The target was adenine phosphoribosyltransferase from Micrococcaceae: MITFPSDADSIAYARSLIRTIADYPKPGVQFRDITPLLADGQAMQTVAEALISQANSEFDVVAGVEARGFIFAGAAAAVCGRGMVPIRKQGKLPMPAHRLAYDKEYGHDALEVSPELEAGMRVLLIDDILATGGTLKAGAELMRLAGAELASIGVVMELQGLGGRTVVQETKALFSL

The starting design was a 63-residue minibinder: GLTPEQKRYRRILDDFVDEVARYGEFDDESEEYAEELLDYIDKNPGVFSEETVDYLKKLLGKN

In silico complex, binder last:
Amino acid sequence: MITFPSDADSIAYARSLIRTIADYPKPGVQFRDITPLLADGQAMQTVAEALISQANSEFDVVAGVEARGFIFAGAAAAVCGRGMVPIRKQGKLPMPAHRLAYDKEYGHDALEVSPELEAGMRVLLIDDILATGGTLKAGAELMRLAGAELASIGVVMELQGLGGRTVVQETKALFSL
Amino acid sequence: GLTPEQKRYRRILDDFVDEVARYGEFDDESEEYAEELLDYIDKNPGVFSEETVDYLKKLLGKN
């Protein structure tokens, strides 16, 4: 099991880089902007290591959800010596191996994963944010459909009040906002 | 379980809210789907939580 020593000051600093913009895009909405975090190399290292440590599970590969989940999944994969496989909306991968198609009555995209995700692999699924939980739930289902074992689900932050926690209860979040 | 119609509107909600939460913006097409969802919610009370409906109304500039 891969873990990294935690440092409360480094974690708190990384948290401080998530900027809150009030009344954006509309009055009464609090937008959580990660761009200051992304721009800080030390904080990015801290977050990548924390995502690995919080998984507290053995895994073979990291799966990242498009588009911002790629950033954190790639960083986490690199710091722990694992590979990363992308999960994208239908039609975005050049050679998809597995597809979770929603009922056509949903009226929207399916999720696909690249063929480097193989049956029997243990997967750490990473995204940047847990909001409503719909995308993470679909990503988790896609991993199981592909024959993989879902070892853990990790996000940088969960947003309170949007119901995501109840949809994907097993998700581990570095920050709860 | 949800009916096929309820599943469609749940997906519209999830896509719209998650997109705004990530990027702070939405386009005219997704706004049109979200307006259709709000109309559905008005005609079908109790399918979605009040917190979810309030959040959606804020994003669409409704009271």
């Amino acid at each position: 099991m891969i873990t990294f020593p935690s440092d409360a000051d480094s974690i708190a600093y990384a948290r401080s880089l998530i900027r809150t913009i009030a009344d954006y895009p509309k009055p009464g909405v609090q937008f959580r902007d990660i761009t200051p975090l992304l721009a800080d190399g030390q904080a990015m290292q801290t977050v990548a290591e924390a995502l690995i440590s919080q998984a507290n599970s053995e895994f073979d590969v990291v799966a990242g959800v498009e588009a911002r989940g790629f950033i954190f999944a790639g960083a986490a994969a690199a710091v722990c010596g694992r590979g990363m496989v992308p999960i994208r909306k239908q039609g975005k991968l050049p050679m998809p191996a597995h597809r979770l198609a929603y009922d056509k009555e949903y009226g929207h995209d399916a999720l696909e994963v690249s063929p480097e995700l193989e049956a029997g692999m243990r997967v750490l699924l990473i995204d940047d944010i847990l909001a409503t939980g719909g995308t993470l739930k679909a990503g988790a289902e896609l991993m199981r459909l592909a024959g993989a074992e879902l070892a853990s689900i990790g996000v940088v932050m969960e947003l309170q009040g949007l119901g995501g926690r109840t949809v994907v209860q097993e998700t581990k979040a570095l920050f709860s906002l | 379980g949800l009916t096929p119609e309820q599943k469609r509107y749940r997906r519209i909600l999830d896509d719209f809210v998650d997109e705004v939460a990530r990027y702070g913006e939405f386009d005219d097409e997704s706004e049109e789907y979200a307006e259709e969802l709000l109309d559905y919610i008005d005609k079908n009370p109790g399918v979605f939580s009040e917190e979810t409906v309030d959040y959606l109304k804020k994003l669409l500039g409704k009271n």

The site consisted largely of target loops. On binder helix 1, Arg8 lay against target Glu105, Arg11 against target Tyr102 and Tyr106, and Val20 against target Pro25. Binder Asp14 and Asp18 hydrogen-bonded to target Thr132, and binder Arg22 formed salt bridges with target Asp127 and Asp128. On helix 3, Tyr55, Lys58 and Leu59 together covered target Gly28, Val29 and Leu162.

All structures and binding effects described here were computed, not measured. Each design was compared with the parent sequence, the best one up to that point, and substitutions always refer to the binder.

## Design 1

Variant p.Arg8Leu/p.Val20Phe was predicted to be affinity-lowering and was discarded. Binder Leu8 exchanged target Glu105 for Tyr106 and His108, while Phe20 reached beyond target Pro25 to Tyr24, Val29 and Phe31. Binder Asp14 lost its hydrogen bond to target Thr132. Broader hydrophobic contact was thus insufficient, although neither substitution could be blamed individually.

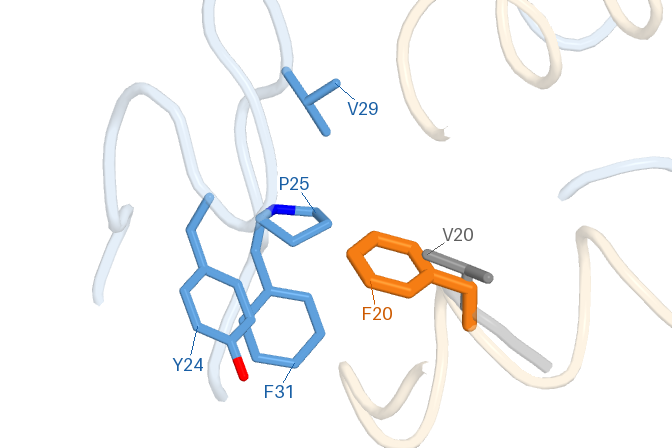
Substitution p.Val20Phe, with the old side chain in gray, the new one in orange, and target Tyr24, Pro25, Val29 and Phe31 in blue. Each close-up shows one of several predicted models, with close polar atoms joined by dashes; the discussion ignores those that don't recur across predictions.

## Design 2

Under p.Arg8Lys, modelled binding was essentially unaffected, and the parent sequence stood. Lysine kept the positive charge but left target Glu105 and only grazed Asp103, suggesting that the original arginine contact contributed little.

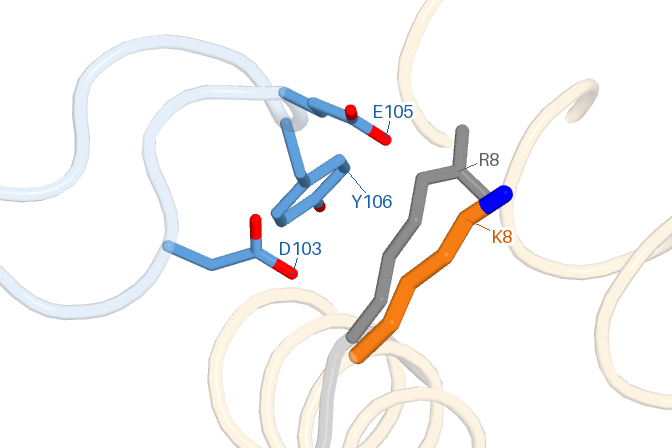
Substitution p.Arg8Lys with target Asp103, Glu105 and Tyr106.

## Design 3

Mutant p.Arg11His/p.Tyr33Asp was computationally classified as affinity-neutral and was not retained. Binder His11 kept target Tyr102 but traded Tyr106 for a hydrogen bond to Asp109, possibly an even exchange. Binder position 33, on helix 2, had no stable target contact in either form.

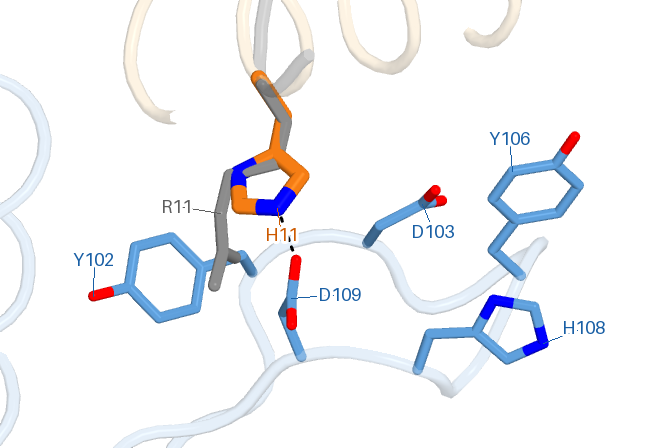
Substitution p.Arg11His with target Tyr102, Tyr106 and Asp109.

## Design 4

The p.Leu59Gln variant was expected to bind far less strongly and was rejected. Glutamine still lay against target Val29, and binder Asp14 lost its hydrogen bond to target Thr132. A polar amide probably suited the valine poorly, since it would shed water without gaining a hydrogen-bonding partner.

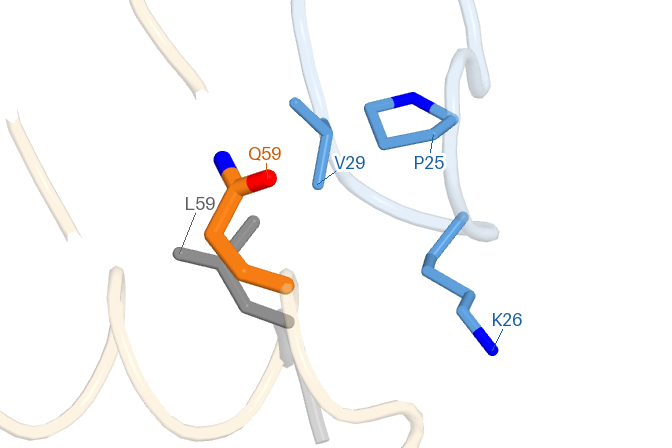
Substitution p.Leu59Gln with target Pro25, Lys26 and Val29.

## Design 5

Introducing p.Arg8Ile/p.Val17Thr lowered predicted affinity, leaving the parent sequence in place. Binder Ile8 met target Asp103 and Tyr106 instead of Glu105, and the bond from binder Asp14 to target Thr132 was again lost. Binder Thr17 kept valine's contacts with target Thr132 and Leu162. A hydroxyl beside that leucine may have been unfavorable, but its effect was not isolated.

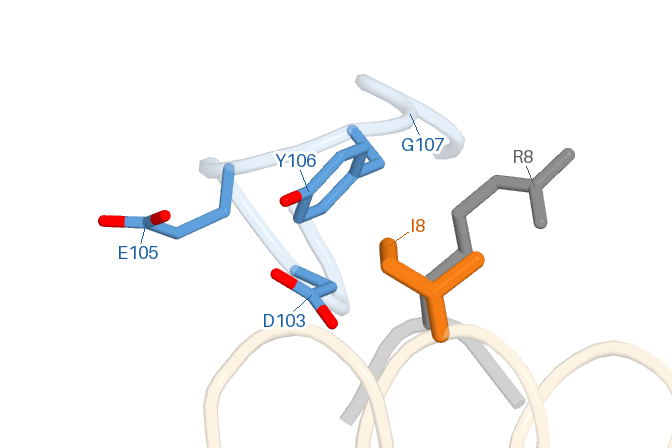
Substitution p.Arg8Ile with target Asp103, Glu105 and Tyr106.

## Design 6

Variant p.Arg8Lys/p.Asp15Ser was predicted to be affinity-preserving and was not adopted. Binder Lys8 moved from target Glu105 to Tyr106. Binder Ser15 hydrogen-bonded to target His108, where aspartate had lacked a stable partner, and binder Asp18 gained a bond to the backbone of target Thr135. These additions brought no evident net benefit.

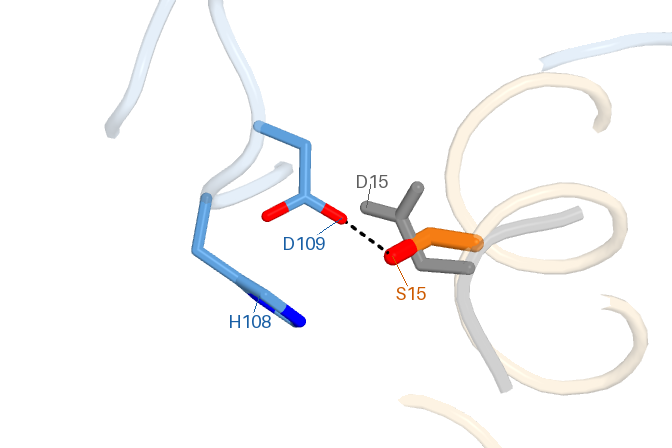
Substitution p.Asp15Ser with target His108 and Asp109.

## Design 7

Under p.Arg8Lys/p.Asp42Glu, computed binding was about the same, so the parent sequence remained. Binder Lys8 gave up target Glu105 and hydrogen-bonded through its backbone to Asp103, while binder position 42 made no lasting contact before or after. Both substitutions conserved charge, which may explain the tolerance.

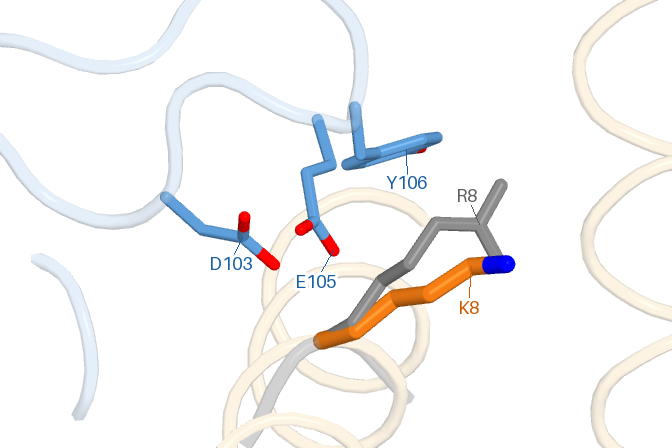
Substitution p.Arg8Lys beside target Asp103, Glu105 and Tyr106.

## Design 8

Mutant p.Ile12Ser was computationally classified as affinity-enhancing and became the parent sequence. Neither residue at this helix 1 position contacted the target consistently. Elsewhere, binder Arg22 gained packing against target Asp128 and the like-charged Arg68, while binder Asp14 lost its bond to target Thr132. The contacts did not clearly explain the gain, but they suggested that the Asp14 bond was dispensable.

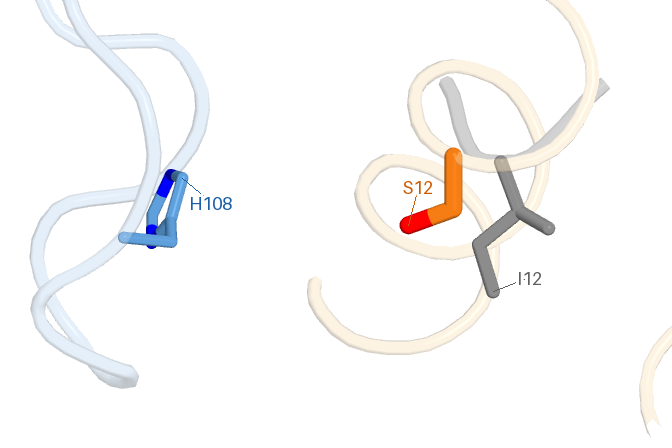
Substitution p.Ile12Ser with target His108.

## Design 9

The p.Tyr40Phe/p.Ser49Met variant was expected to bind about as strongly as the new parent sequence and was set aside. Binder position 40 stayed out of stable contact. Met49, in a binder loop, newly reached target Gly163, apparently to little effect.

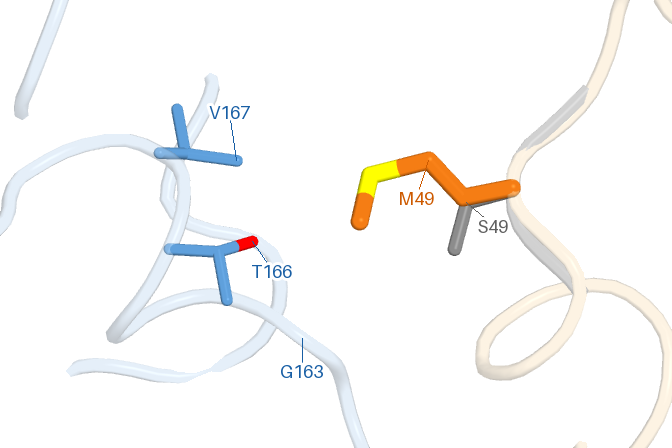
Substitution p.Ser49Met with target Gly163, Thr166 and Val167.

## Design 10

Introducing p.Asp18Asn/p.Tyr55Trp lowered modelled affinity, and both were dropped. Binder Asn18 kept a hydrogen bond to target Thr132 but lost the packing and the bond to its backbone, for which a carboxylate was probably the better acceptor. Binder Trp55 retained target Leu162 but lost Val29. Either change could have been responsible.

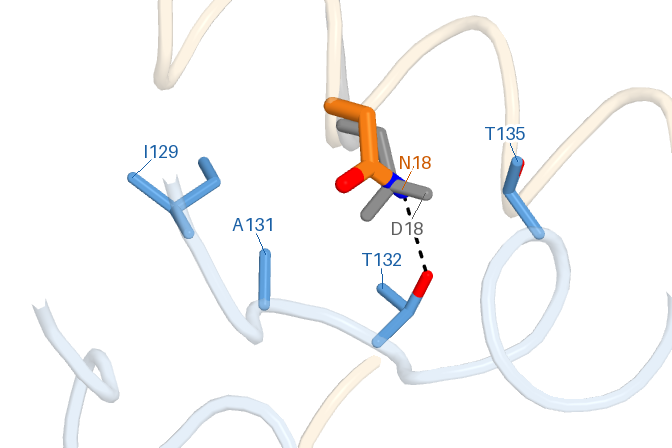
Substitution p.Asp18Asn with target Ile129, Ala131, Thr132 and Thr135.

## Design 11

Variant p.Pro4Ala/p.Leu59Arg was predicted to be strongly affinity-lowering and was rejected. In this parent sequence, binder Leu59 rested on target Pro25 and Lys26, whereas arginine only brushed these and Val29. Binder position 4 had no stable contact either way. Lost packing and a positive charge near target Lys26 were therefore the likelier causes.

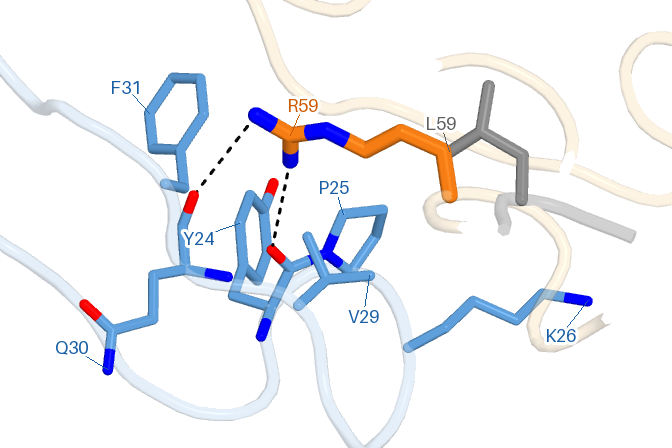
Substitution p.Leu59Arg with target Pro25, Lys26 and Val29.

## Design 12

Under p.Tyr55Ile, predicted binding was worse, and tyrosine was kept. Isoleucine held target Leu162 but lost Val29, and binder Val17 lost contact with that leucine. A new salt bridge between binder Arg8 and target Asp103 did not compensate. Since tryptophan had also lost target Val29, tyrosine's shape appeared to matter more than hydrophobicity or size alone.

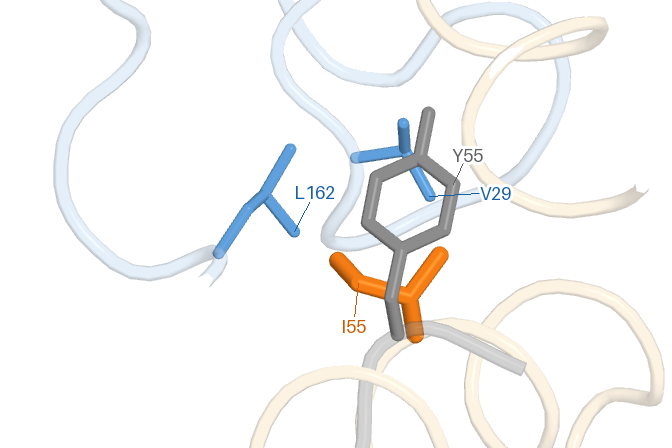
Substitution p.Tyr55Ile with target Val29 and Leu162.

## Design 13

Mutant p.Pro4Ser/p.Leu59Glu was computationally classified as strongly affinity-reducing and was discarded. Binder Glu59 kept target Pro25 but lost Lys26, which formed a salt bridge with binder Glu31. Binder position 4 again made no lasting contact. Large losses had now accompanied neutral, positive and negative polar replacements of Leu59, pointing to a need for a nonpolar side chain.

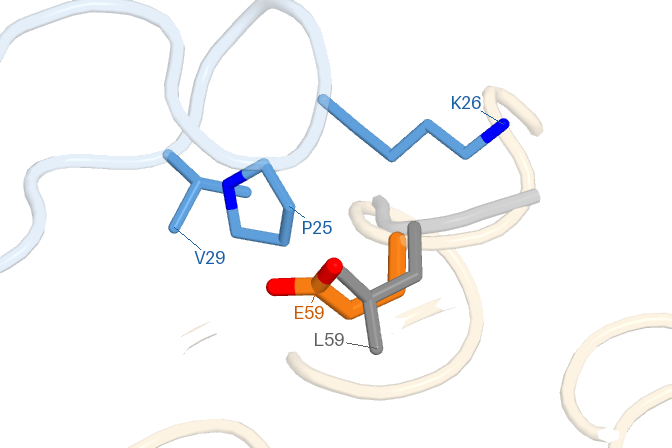
Substitution p.Leu59Glu with target Pro25, Lys26 and Val29.

## Design 14

The p.Tyr9Trp/p.Lys58Thr variant was expected to bind more strongly and became the parent sequence. Binder Trp9 lay against target Glu105 and Tyr106, where tyrosine had made no stable contact, and binder Ser12 and Tyr33 gained hydrogen bonds to that glutamate. Binder Thr58 settled on target Gly28, in a loop that lysine had only skimmed. The larger ring, the more compact threonine or both may have improved the fit.

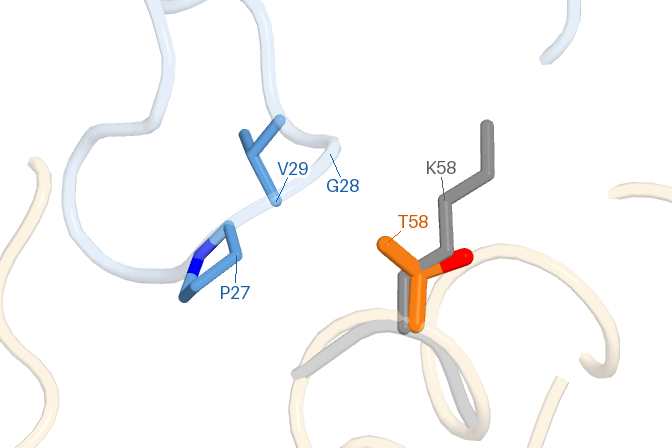
Substitution p.Lys58Thr with target Pro27, Gly28 and Val29.

## Design 15

Introducing p.Arg11Asn/p.Glu36Gln raised predicted affinity, and both were carried forward. Binder Asn11 preserved arginine's contact with target Tyr102 and its bond to the Asp103 backbone, and added packing against Lys104. Binder Gln36 lost glutamate's hydrogen bond and packing with target Tyr106. The backbones of binder Arg8 and target Glu105 became hydrogen-bonded. A shorter, uncharged residue 11 may have accommodated this loop better, although the substitutions were not separated.

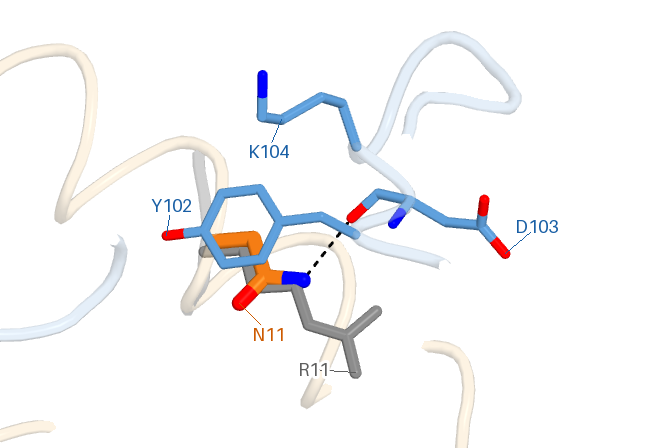
Substitution p.Arg11Asn with target Tyr102, Asp103 and Lys104.

## Design 16

Variant p.Arg8Lys/p.Asn11Arg was predicted to be affinity-lowering and was not kept. Binder Lys8 touched target Tyr106 but lost Asp103, Lys104 and the backbone bond with Glu105. Binder Arg11 retained only target Tyr102, and binder Trp9 and Ser12 lost their contacts with target Glu105. The earlier neutrality of Lys8 implicated the reversal at position 11, though Arg8 had since acquired contacts that could also have mattered.

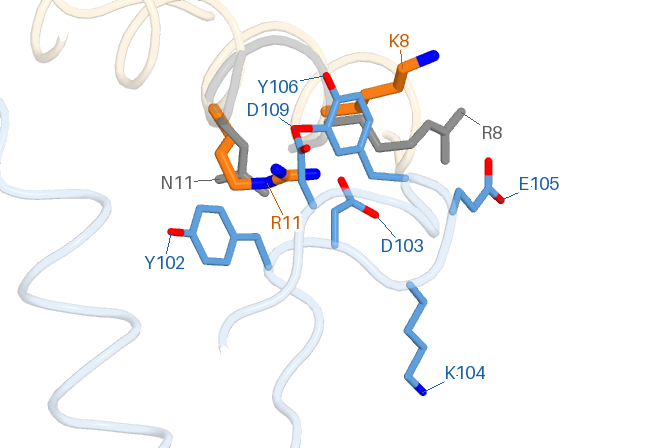
Substitutions p.Arg8Lys/p.Asn11Arg with target Tyr102, Asp103, Lys104, Glu105 and Tyr106.

## Final sequence and target preferences

Design 15 was the best overall: GLTPEQKRWRNSLDDFVDEVARYGEFDDESEEYAEQLLDYIDKNPGVFSEETVDYLKTLLGKN

It carried p.Tyr9Trp/p.Arg11Asn/p.Ile12Ser/p.Glu36Gln/p.Lys58Thr and was predicted to bind far better than the starting design, with a confidently modelled interface.

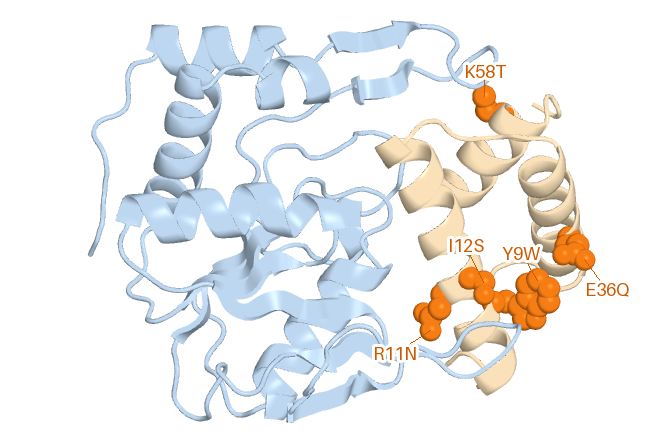
The final complex, with the target in pale blue, the binder in pale orange and side chains differing from the start as orange spheres.

The predictions most clearly favored hydrophobic packing from binder helix 3: leucine at 59 against the target loop from Pro25 to Val29, and tyrosine at 55 bridging target Val29 and Leu162. On helix 1, the favored designs kept Val17 and Asp18 against target Thr132 and Val20 against target Pro25, although these were only varied in paired substitutions. Binder Arg22 supplied a positive charge to target Asp127 and Asp128 but was never varied.

At the target loop from Tyr102 to Tyr106, the predictions favored a binder combining Arg8, a large aromatic residue at 9 and small polar residues at 11 and 12, with hydrogen bonds to the loop's backbone. Only the benefit of Ser12 was isolated; Trp9 arrived with Thr58, and Asn11 with Gln36.

The predictions argued against polar or charged residues at binder position 59, replacements at 55 that abandoned target Val29 and, less certainly, a return to arginine at 11. Extra contacts alone, such as those from binder Ser15, Phe20 or Met49, were no reliable sign of better predicted binding.